Target: Type II toxin-antitoxin system death-on-curing family toxin, from Acidimicrobiia bacterium: MASRYLTVVEVLAIHQALVDEFGVVSGVRDMGALESAVFRPQTGYYDDPIAEAAALMESLIKNHPFFDGNKRVGLAAADIHLRMNGWYIVGDPRSIADNIIELIEERRLDQMTLDDLLRETTEER
Starting design, a 76-residue minibinder: MEEIDEEEFEEFMEENRDKIEEASEMFRELQEMLKEAGGDEEKIKMLINMAKEILKRYFLPYFRSLRLYRILLYLR

Here is the predicted structure of the unmutated complex.
């Protein structure tokens, strides 16, 4: 079963919305890093939309394609990917954000830990 | 700021299915134009703004009213 995938232009648009809504500093630091992150969910390695969203999020955060807002664009892109494919984040917002920050601070954020977090906080609809 | 719950979101998606499919096609067209822009910064900015306007029409409730928005506030 093939997921629907975000394009580079869609992720650029998501980031621009964060610039407008949250005061994120604009600018793409590394377009190649962005293209690589956007492509990663499409490689066929991932079994379902949650695994794909985790891969997308990890790559957007770690590849650092933007000068600012990489954590937020990573989460926003993951959330939109999930929703496009019938999955919905339902967990407590503060708890989810705290867990993401903890994973980053402890240097444990990767595709597998994000997959665990998303599976615990997401429902299929 | 107006919040919507998940049932309202599902109704929105169902009521707007044709528009959402049209938006997806428009994003693919914009992606091709982005590839053709090369390093033309002014054209790239125009394409990003066009994509943002399509995204807002299609996803605005996500950013302003849903759990995503609150999670984003906590992430800084």
């Amino acid at each position: 079963m093939a997921s629907r995938y975000l394009t580079v232009v869609e992720v650029l648009a998501i980031h621009q919305a964060l610039v407008d809504e949250f005061g994120v500093v604009s600018g793409v630091r590394d377009m190649g890093a962005l293209e690589s992150a956007v492509f990663r969910p499409q490689t066929g390695y991932y079994d379902d939309p949650i695994a794909e969203a985790a891969a997308l999020m990890e790559s957007l955060i770690k590849n650092h394609p933007f000068f600012d807002g990489n954590k937020r664009v990573g989460l926003a892109a993951a959330d939109i990917h999930l929703r496009m494919n019938g999955w919905y984040i339902v967990g407590d917002p503060r708890s989810i954000a705290d867990n993401i920050i903890e994973l980053i601070e402890e240097r444990r954020l990767d595709q597998m830990t994000l997959d665990d977090l998303l599976r615990e906080t997401t429902e299929e609809r | 700021m107006e919040e919507i719950d998940e049932e309202e979101f599902e109704e929105f998606m169902e009521e707007n299915r044709d528009k959402i499919e049209e938006a997806s096609e428009m994003f693919r067209e914009l992606q091709e134009m982005l590839k053709e822009a090369g390093g033309d910064e002014e054209k790239i900015k125009m394409l990003i703004n066009m994509a943002k306007e399509i995204l807002k029409r299609y996803f605005l409730p996500y950013f302003r009213s849903l759990r995503l928005y609150r999670i984003l506030l906590y992430l800084r």

None of these binders has been made or tested; every structure, contact and binding effect described here is a computed prediction.

## Step 1: helices 1, 2 and 3

E10I/F27A/A51I/L72I was made in the starting design. Predicted affinity decreased, so the starting design remained the current lead. In it, binder E10 formed a salt bridge with the target's R125, F27 packed against the target's V9 and E10, A51 touched V9, and L72 lay against F22, R72 and L75. The variant's modelled pose was too uncertain to show what replaced these contacts. Losing the negative charge opposite R125 may have hurt, but four changes came together and none can be singled out.

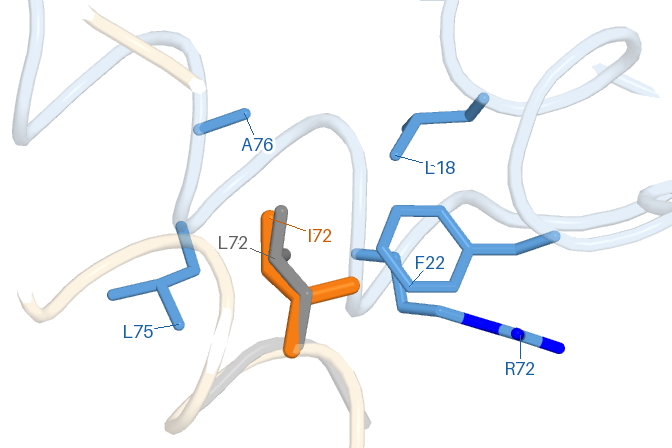
L72I, with the old side chain in gray, the new one in orange and the target's L18, F22, R72, L75 and A76 in blue. Dashes in these pictures mark polar contacts in a single prediction; the text follows the consensus of the predictions, so the two can differ.

## Step 2: helices 1 to 3 and a loop

The next substitution was F27L/F59L/L66V/R70S, again in the starting design. Predicted affinity stayed about level, and the current lead was kept. L27 held on to the target's E10 but lost V9, while S70 still packed on P93 as R70 had. F59 had only grazed I80, and L59 now met the target's E10; V66 lost a marginal touch on R83. Unchanged L34 gained contacts with V8 and V9, which may have offset the losses.

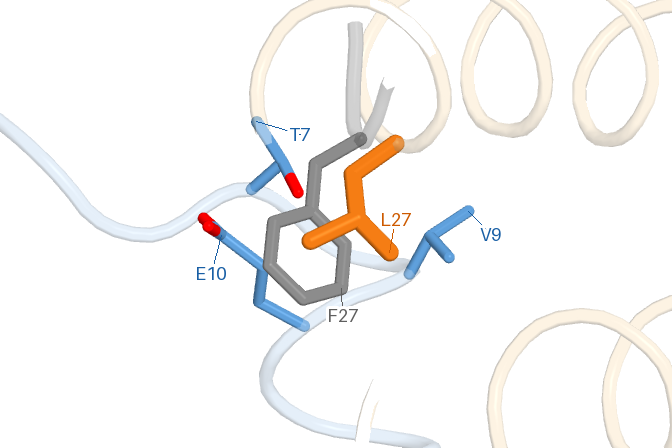
F27L, with the target's T7, V9 and E10.

## Step 3: one site in each helix and a loop

Q31N/F63L/R67G/I71M was tried on the same lead. Predicted affinity increased, and all four changes were carried into a new current lead. In helix 1, N31 kept the side-chain hydrogen bond to the target's backbone at V8 and added one at V9. M71 in helix 3 still packed on L75, P93 and I96, exchanging A97 for I89. L63 made lighter contact than F63, and G67 gave up R67's hydrogen bonds to the backbone of V90 and G91. Salt bridges from E10 to R125 and from R64 to E21 also disappeared. The extra polar contact at N31 may have helped, but the four effects cannot be separated.

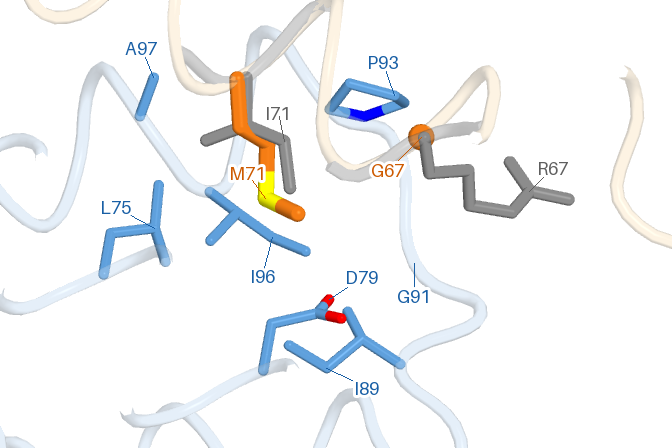
I71M and R67G, with the target's L75, D79, I89, G91, P93, I96 and A97.

## Step 4: helix 3

L73A was a single substitution in helix 3. It left predicted affinity essentially unchanged, and the current lead stood. L73 had packed on the target's F22; the much smaller A73 only brushed it, and neighboring L68 lost its contact with L75. The leucine's bulk apparently contributed little in this background.

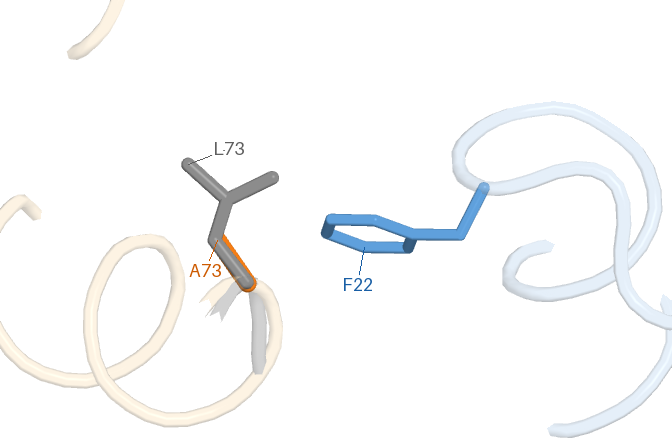
L73A, with the target's F22.

## Step 5: helices 1, 2 and 3

With E10L/L34I/Y62D/L68E, predicted affinity decreased greatly, and the current lead was retained. Before the change, E10 merely grazed the target's Y88, L34 packed on V8 and V9, Y62 covered I80, R83 and M84, and L68 sat against L75, A76 and D79. No dependable pose was modelled afterward, so the new contacts are unknown. An acid at 68 would probably sit poorly beside the target's acidic D79, although the combination doesn't isolate that effect.

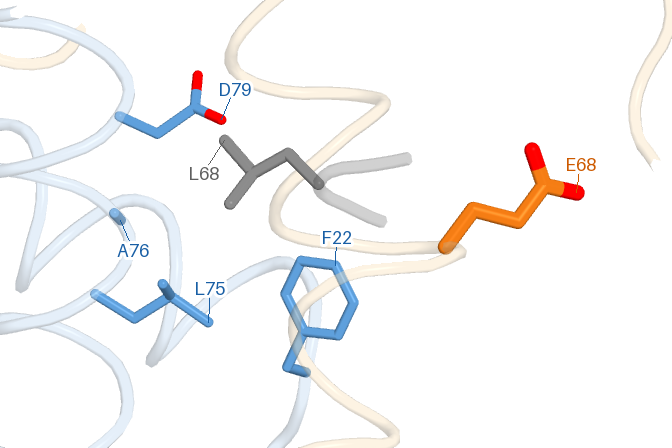
L68E laid onto the earlier design's pose, with the target's F22, L75, A76 and D79.

## Step 6: the N-terminus and all three helices

M1Y/L34N/I48N/Y74M was made in the lead from step 3. Predicted affinity decreased, and that lead remained in place. The modelled pose shifted, leaving Y1, N34 and N48 without lasting target contacts; their predecessors had met E21 and F22, V8 and V9, and L12 and Q16, respectively. M74 kept R94 and A97 but lost P93. Unchanged residues made some new contacts, including E6 with the target's Y88, but S24 lost its hydrogen bond to R4. Polar N34 was probably a poor match for nonpolar V8 and V9, though its share of the decrease is unresolved.

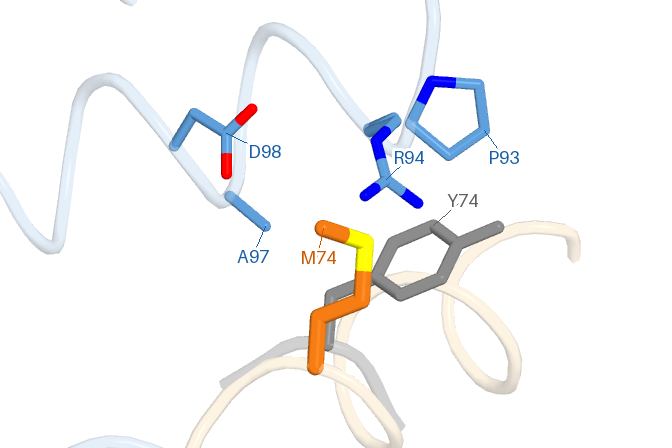
Y74M, with the target's P93, R94, A97 and D98.

## Step 7: helix 3

The single substitution L68I came next. Predicted affinity hardly moved, and the current lead did not change. I68 kept the target's L75 and D79 but lost A76. Elsewhere, E10 regained its salt bridge with R125 and Y62 formed a hydrogen bond to D79, while S65 lost its hydrogen bond to R83 and L72 lost L18. Leucine and isoleucine are similar in size and both nonpolar, which probably explains the small effect.

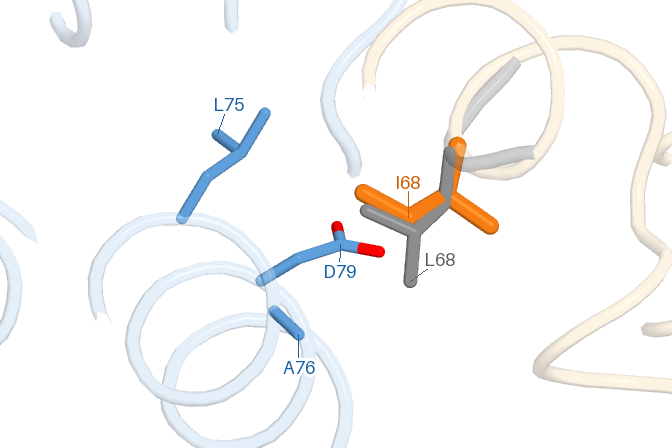
L68I, with the target's L75, A76 and D79.

## Step 8: helices 1, 2 and 3

F9Y/I48T/L68V/R70T was applied to the lead from step 3. Predicted affinity increased greatly, and all four changes passed into the new current lead. Y9 kept the target's R83 but not Y88, T48 kept L12 but not Q16, and V68 only skimmed D79 and R83. T70 still packed on P93. Meanwhile the salt bridge from E10 to R125 returned, L34 reached L12, and K52 reached A13. That bridge had also returned in step 7 without a gain, so the contacts don't explain the size of this increase, nor which substitution drove it.

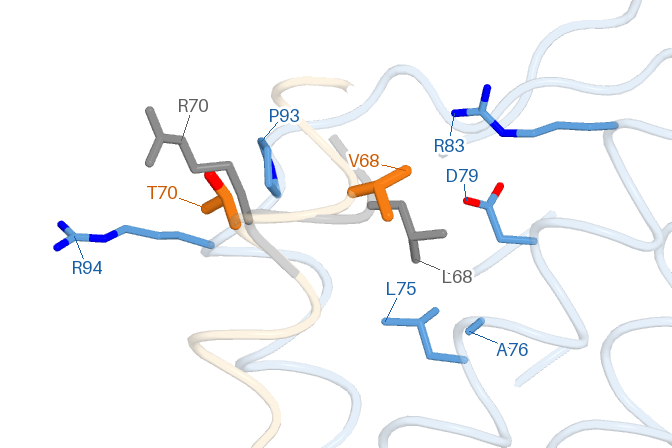
L68V and R70T, with the target's L75, A76, D79, R83, P93 and R94.

## Step 9: helix 1

F27I was tested alone in the new lead. Its predicted affinity decreased greatly, and the lead was left as it was. F27 had packed on the target's V9 and E10; I27 kept only E10. L55 also lost I14, and F59 exchanged A17 for A13. Losing the aromatic ring may matter, but L27 had also lost V9 in step 2 without a clear penalty, so the contacts don't fully account for the drop.

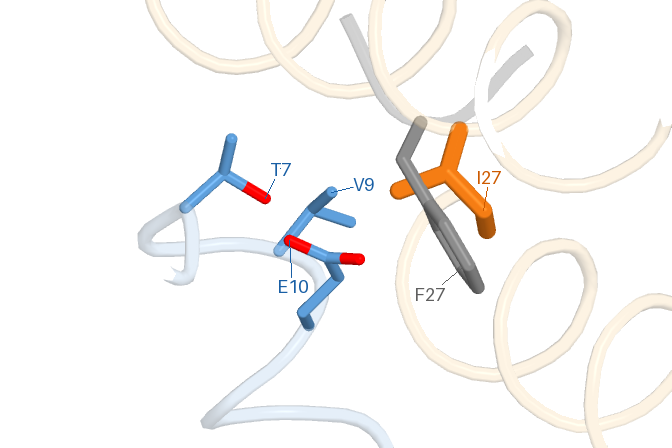
F27I, with the target's T7, V9 and E10.

## Step 10: helices 1, 2 and 3

E10R/F27E/L55V/L72F was the following combination. It brought a large decrease in predicted affinity, and the current lead was unchanged. The old side chains supplied E10's salt bridge to the target's R125, F27's packing on V9 and E10, L55's on A13 and I14, and L72's on F22 and R72. The variant had no reliable modelled pose. R10 would place positive charge near R125, a likely mismatch, but the other three changes may have contributed.

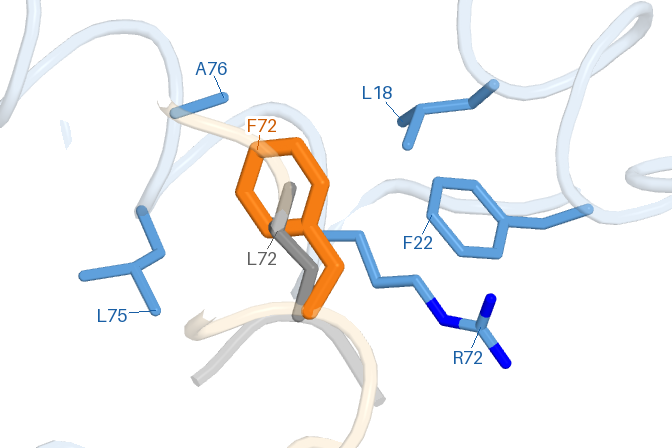
L72F, with the target's L18, F22, R72, L75 and A76.

## Step 11: helices 2 and 3 and the loops

T48Y/G67F/L73W/R76W put four aromatic residues into the lead. Predicted affinity decreased greatly, and the lead was kept. The original contacts were modest: T48 packed on the target's L12, G67 grazed P93, L73 grazed F22, and R76 made a backbone hydrogen bond to K71. The prediction gave no clear placement for the variant. So much added bulk may not have fit, but the data don't show which position was most sensitive.

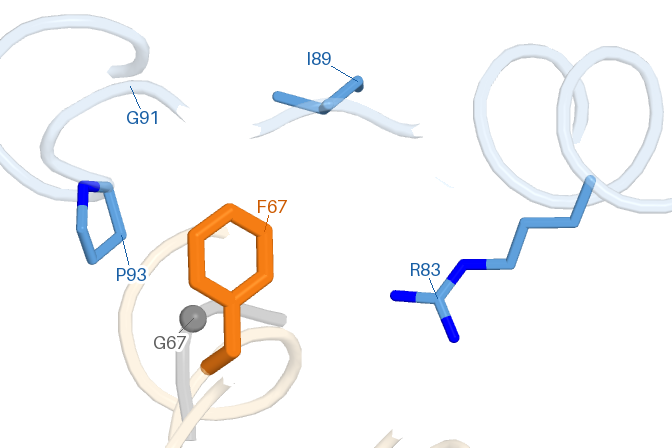
G67F, with the target's R83, I89, G91 and P93.

## Step 12: helix 2

Y62D was examined by itself. Predicted affinity decreased, and the current lead stayed. Y62 had formed a hydrogen bond to the target's D79 and packed on D79, I80 and R83; D62 made no steady contact. V68 gained D79, and Y69 gained packing and a hydrogen bond at E21, but these did not make up the loss. The swap removed a large aromatic side chain and brought in negative charge near acidic D79, a likely reason for the decrease.

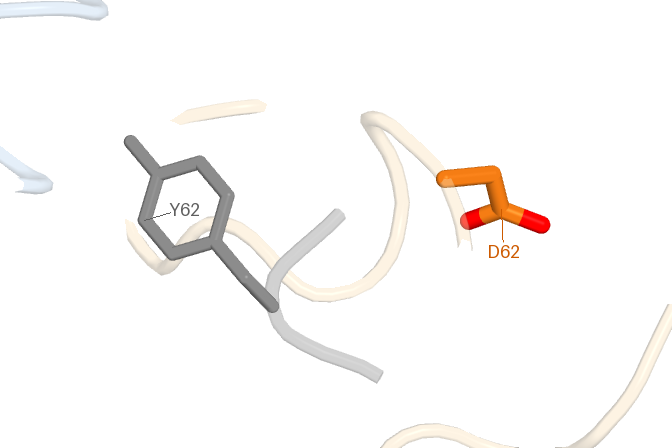
Y62D, with the old binder laid onto the new pose; no target residue is close enough to be drawn.

## Step 13: helix 3

L73A was made again, now in the lead from step 8. Predicted affinity increased, and A73 was carried into a new current lead. L73 had scarcely touched the target's F22, whereas A73 made a backbone hydrogen bond to R72, as did neighboring L72. Y9 regained Y88, and Y69 packed on E21. These gains may explain the increase. The same substitution had made little difference in step 4, so its value appears to depend on the surrounding design.

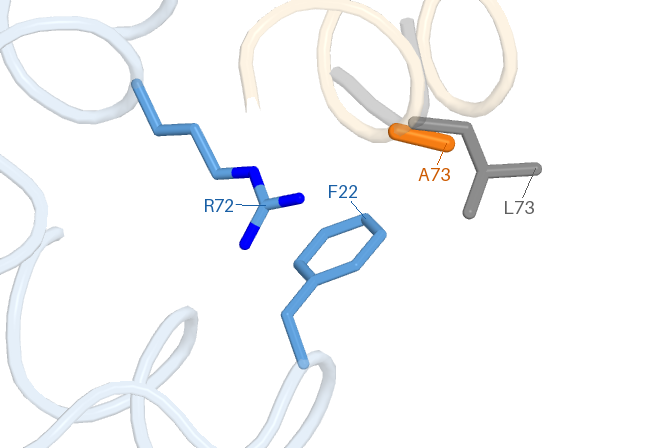
L73A, with the target's F22 and R72.

## Step 14: helix 3

For Y74R, a lone change near the end of helix 3, predicted affinity decreased greatly. The lead from step 13 stayed. Y74 had packed on the target's R94 and hydrogen-bonded to it. R74 gained A97 and a salt bridge with D98, but placed its positive charge close to that of R94. This repulsion probably outweighed the new bridge. S65 also lost its hydrogen bond to R83, and F59 lost L18.

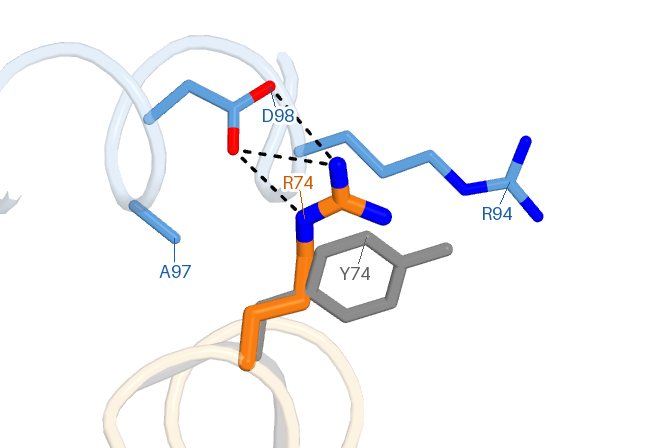
Y74R, with the target's R94, A97 and D98.

## Step 15: helices 1 and 3 and a loop

L30I/S65Q/V68Y/L72E was then tried. Predicted affinity fell by a large margin, leaving the current lead in place. L30 had packed on the target's V9, S65 had hydrogen-bonded to R83, and V68 had brushed D79 and R83. L72 had packed on F22, R72, L75 and A76. The new arrangement could not be modelled with confidence. A charged E72 would probably suit the nonpolar F22, L75 and A76 badly, but its effect was not isolated.

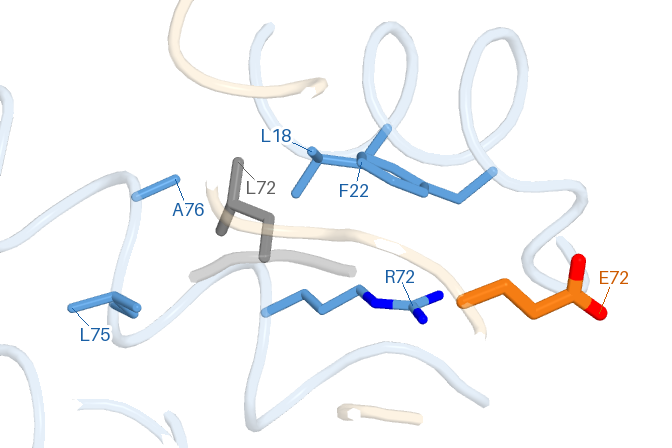
L72E laid onto the earlier design's pose, with the target's L18, F22, R72, L75 and A76.

## Step 16: helices 2 and 3 and a loop

F59V/S65T/Y69F/A73V produced a large decrease in predicted affinity, and the current lead held. V59 lost F59's packing on the target's A17 and L18, and T65 lost S65's hydrogen bond to R83. F69 kept F22 but not E21, while V73 lost A73's backbone hydrogen bond to R72. E6 gained a salt bridge with R83, yet L72 lost L75 and A76. The smaller side chain at 59 may have left the surface less well covered; the shares of the four changes remain unknown.

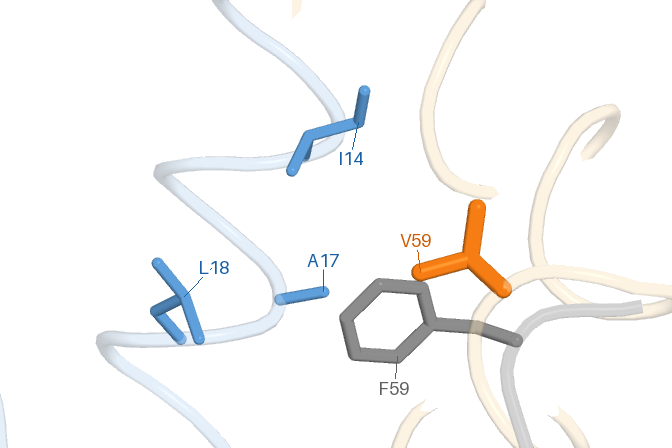
F59V, with the target's I14, A17 and L18.

## Step 17: helices 1, 2 and 3

E6Y/A51I/F59W/M71V followed. Predicted affinity decreased greatly, so the lead was not replaced. E6 had formed a salt bridge with the target's R125, A51 had lightly touched V9 and A13, F59 had packed on A17 and L18, and M71 had packed on L75, P93 and I96. No trustworthy pose showed their replacements. Removing E6's negative charge opposite R125 is one plausible cause among four.

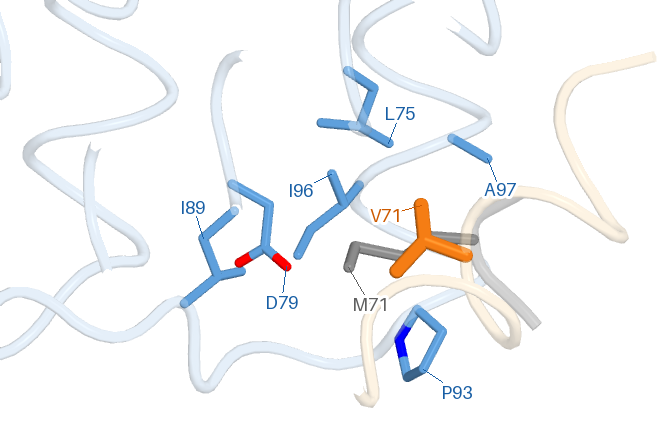
M71V, with the target's L75, D79, I89, P93, I96 and A97.

## Step 18: helices 1 and 3 and a loop

F27I/N31Q/Y69N/R76T was made in the lead from step 13. Predicted affinity decreased greatly, and that lead stood. I27 again lost the target's V9. Q31 kept both hydrogen bonds to the backbone of V8 and V9 but lost its packing on V9, and N69 only grazed F22. T76 gained a backbone hydrogen bond to K71. F27I alone had caused a large decrease in step 9, so it probably contributed here; the effects of the other three are unresolved.

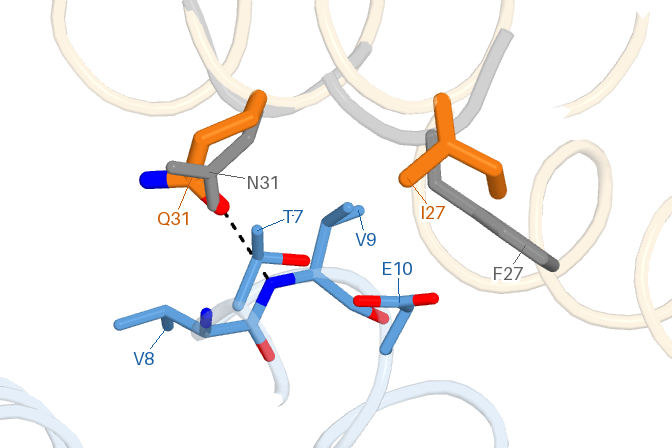
N31Q and F27I, with the target's T7, V8, V9 and E10.

## The resulting design

The best design overall was the lead from step 13. It carried F9Y/Q31N/I48T/F63L/R67G/L68V/R70T/I71M/L73A, and its predicted affinity was greatly increased over the starting design.

Final design: MEEIDEEEYEEFMEENRDKIEEASEMFRELNEMLKEAGGDEEKIKMLTNMAKEILKRYFLPYLRSLGVYTMLAYLR

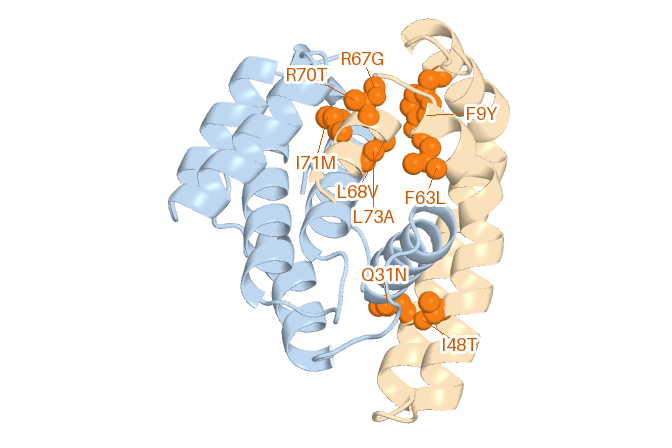
The whole final complex, with the target in pale blue, the binder in pale orange and the side chains that differ from the start as orange spheres.

## What this target wants from a binder

In helix 1, the predictions favor an aromatic residue at 27, against the target's V9 and E10: F27I alone was costly, though leucine passed in a mixed step. Acids at 6 and 10 suit R125, and every replacement tried there fell in a losing combination. Asparagine at 31 offers hydrogen bonds to the target's backbone, and a nonpolar residue at 34 suits V8 and V9.

In helix 2, Y62 is the best-supported position, since Y62D alone lowered predicted affinity. F59 covers A17 and L18 in the final model; valine and tryptophan there appeared only in losing mixtures, while leucine was tolerated in one early combination. K52, never varied, pairs with D20.

In helix 3, the predictions favor tyrosine at 74, nonpolar leucine at 72 against F22, L75 and A76, and a compact nonpolar residue at 68. Alanine at 73 was neutral or helpful, depending on the background. Methionine at 71, small residues at 70 and glycine at 67 were all compatible with good predictions.

The clearest thing to avoid is positive charge at 74, near R94. Positive charge near R125, negative charge near D79 and large aromatics at 48, 67 or 73 also look risky, though much of that evidence comes from combined substitutions.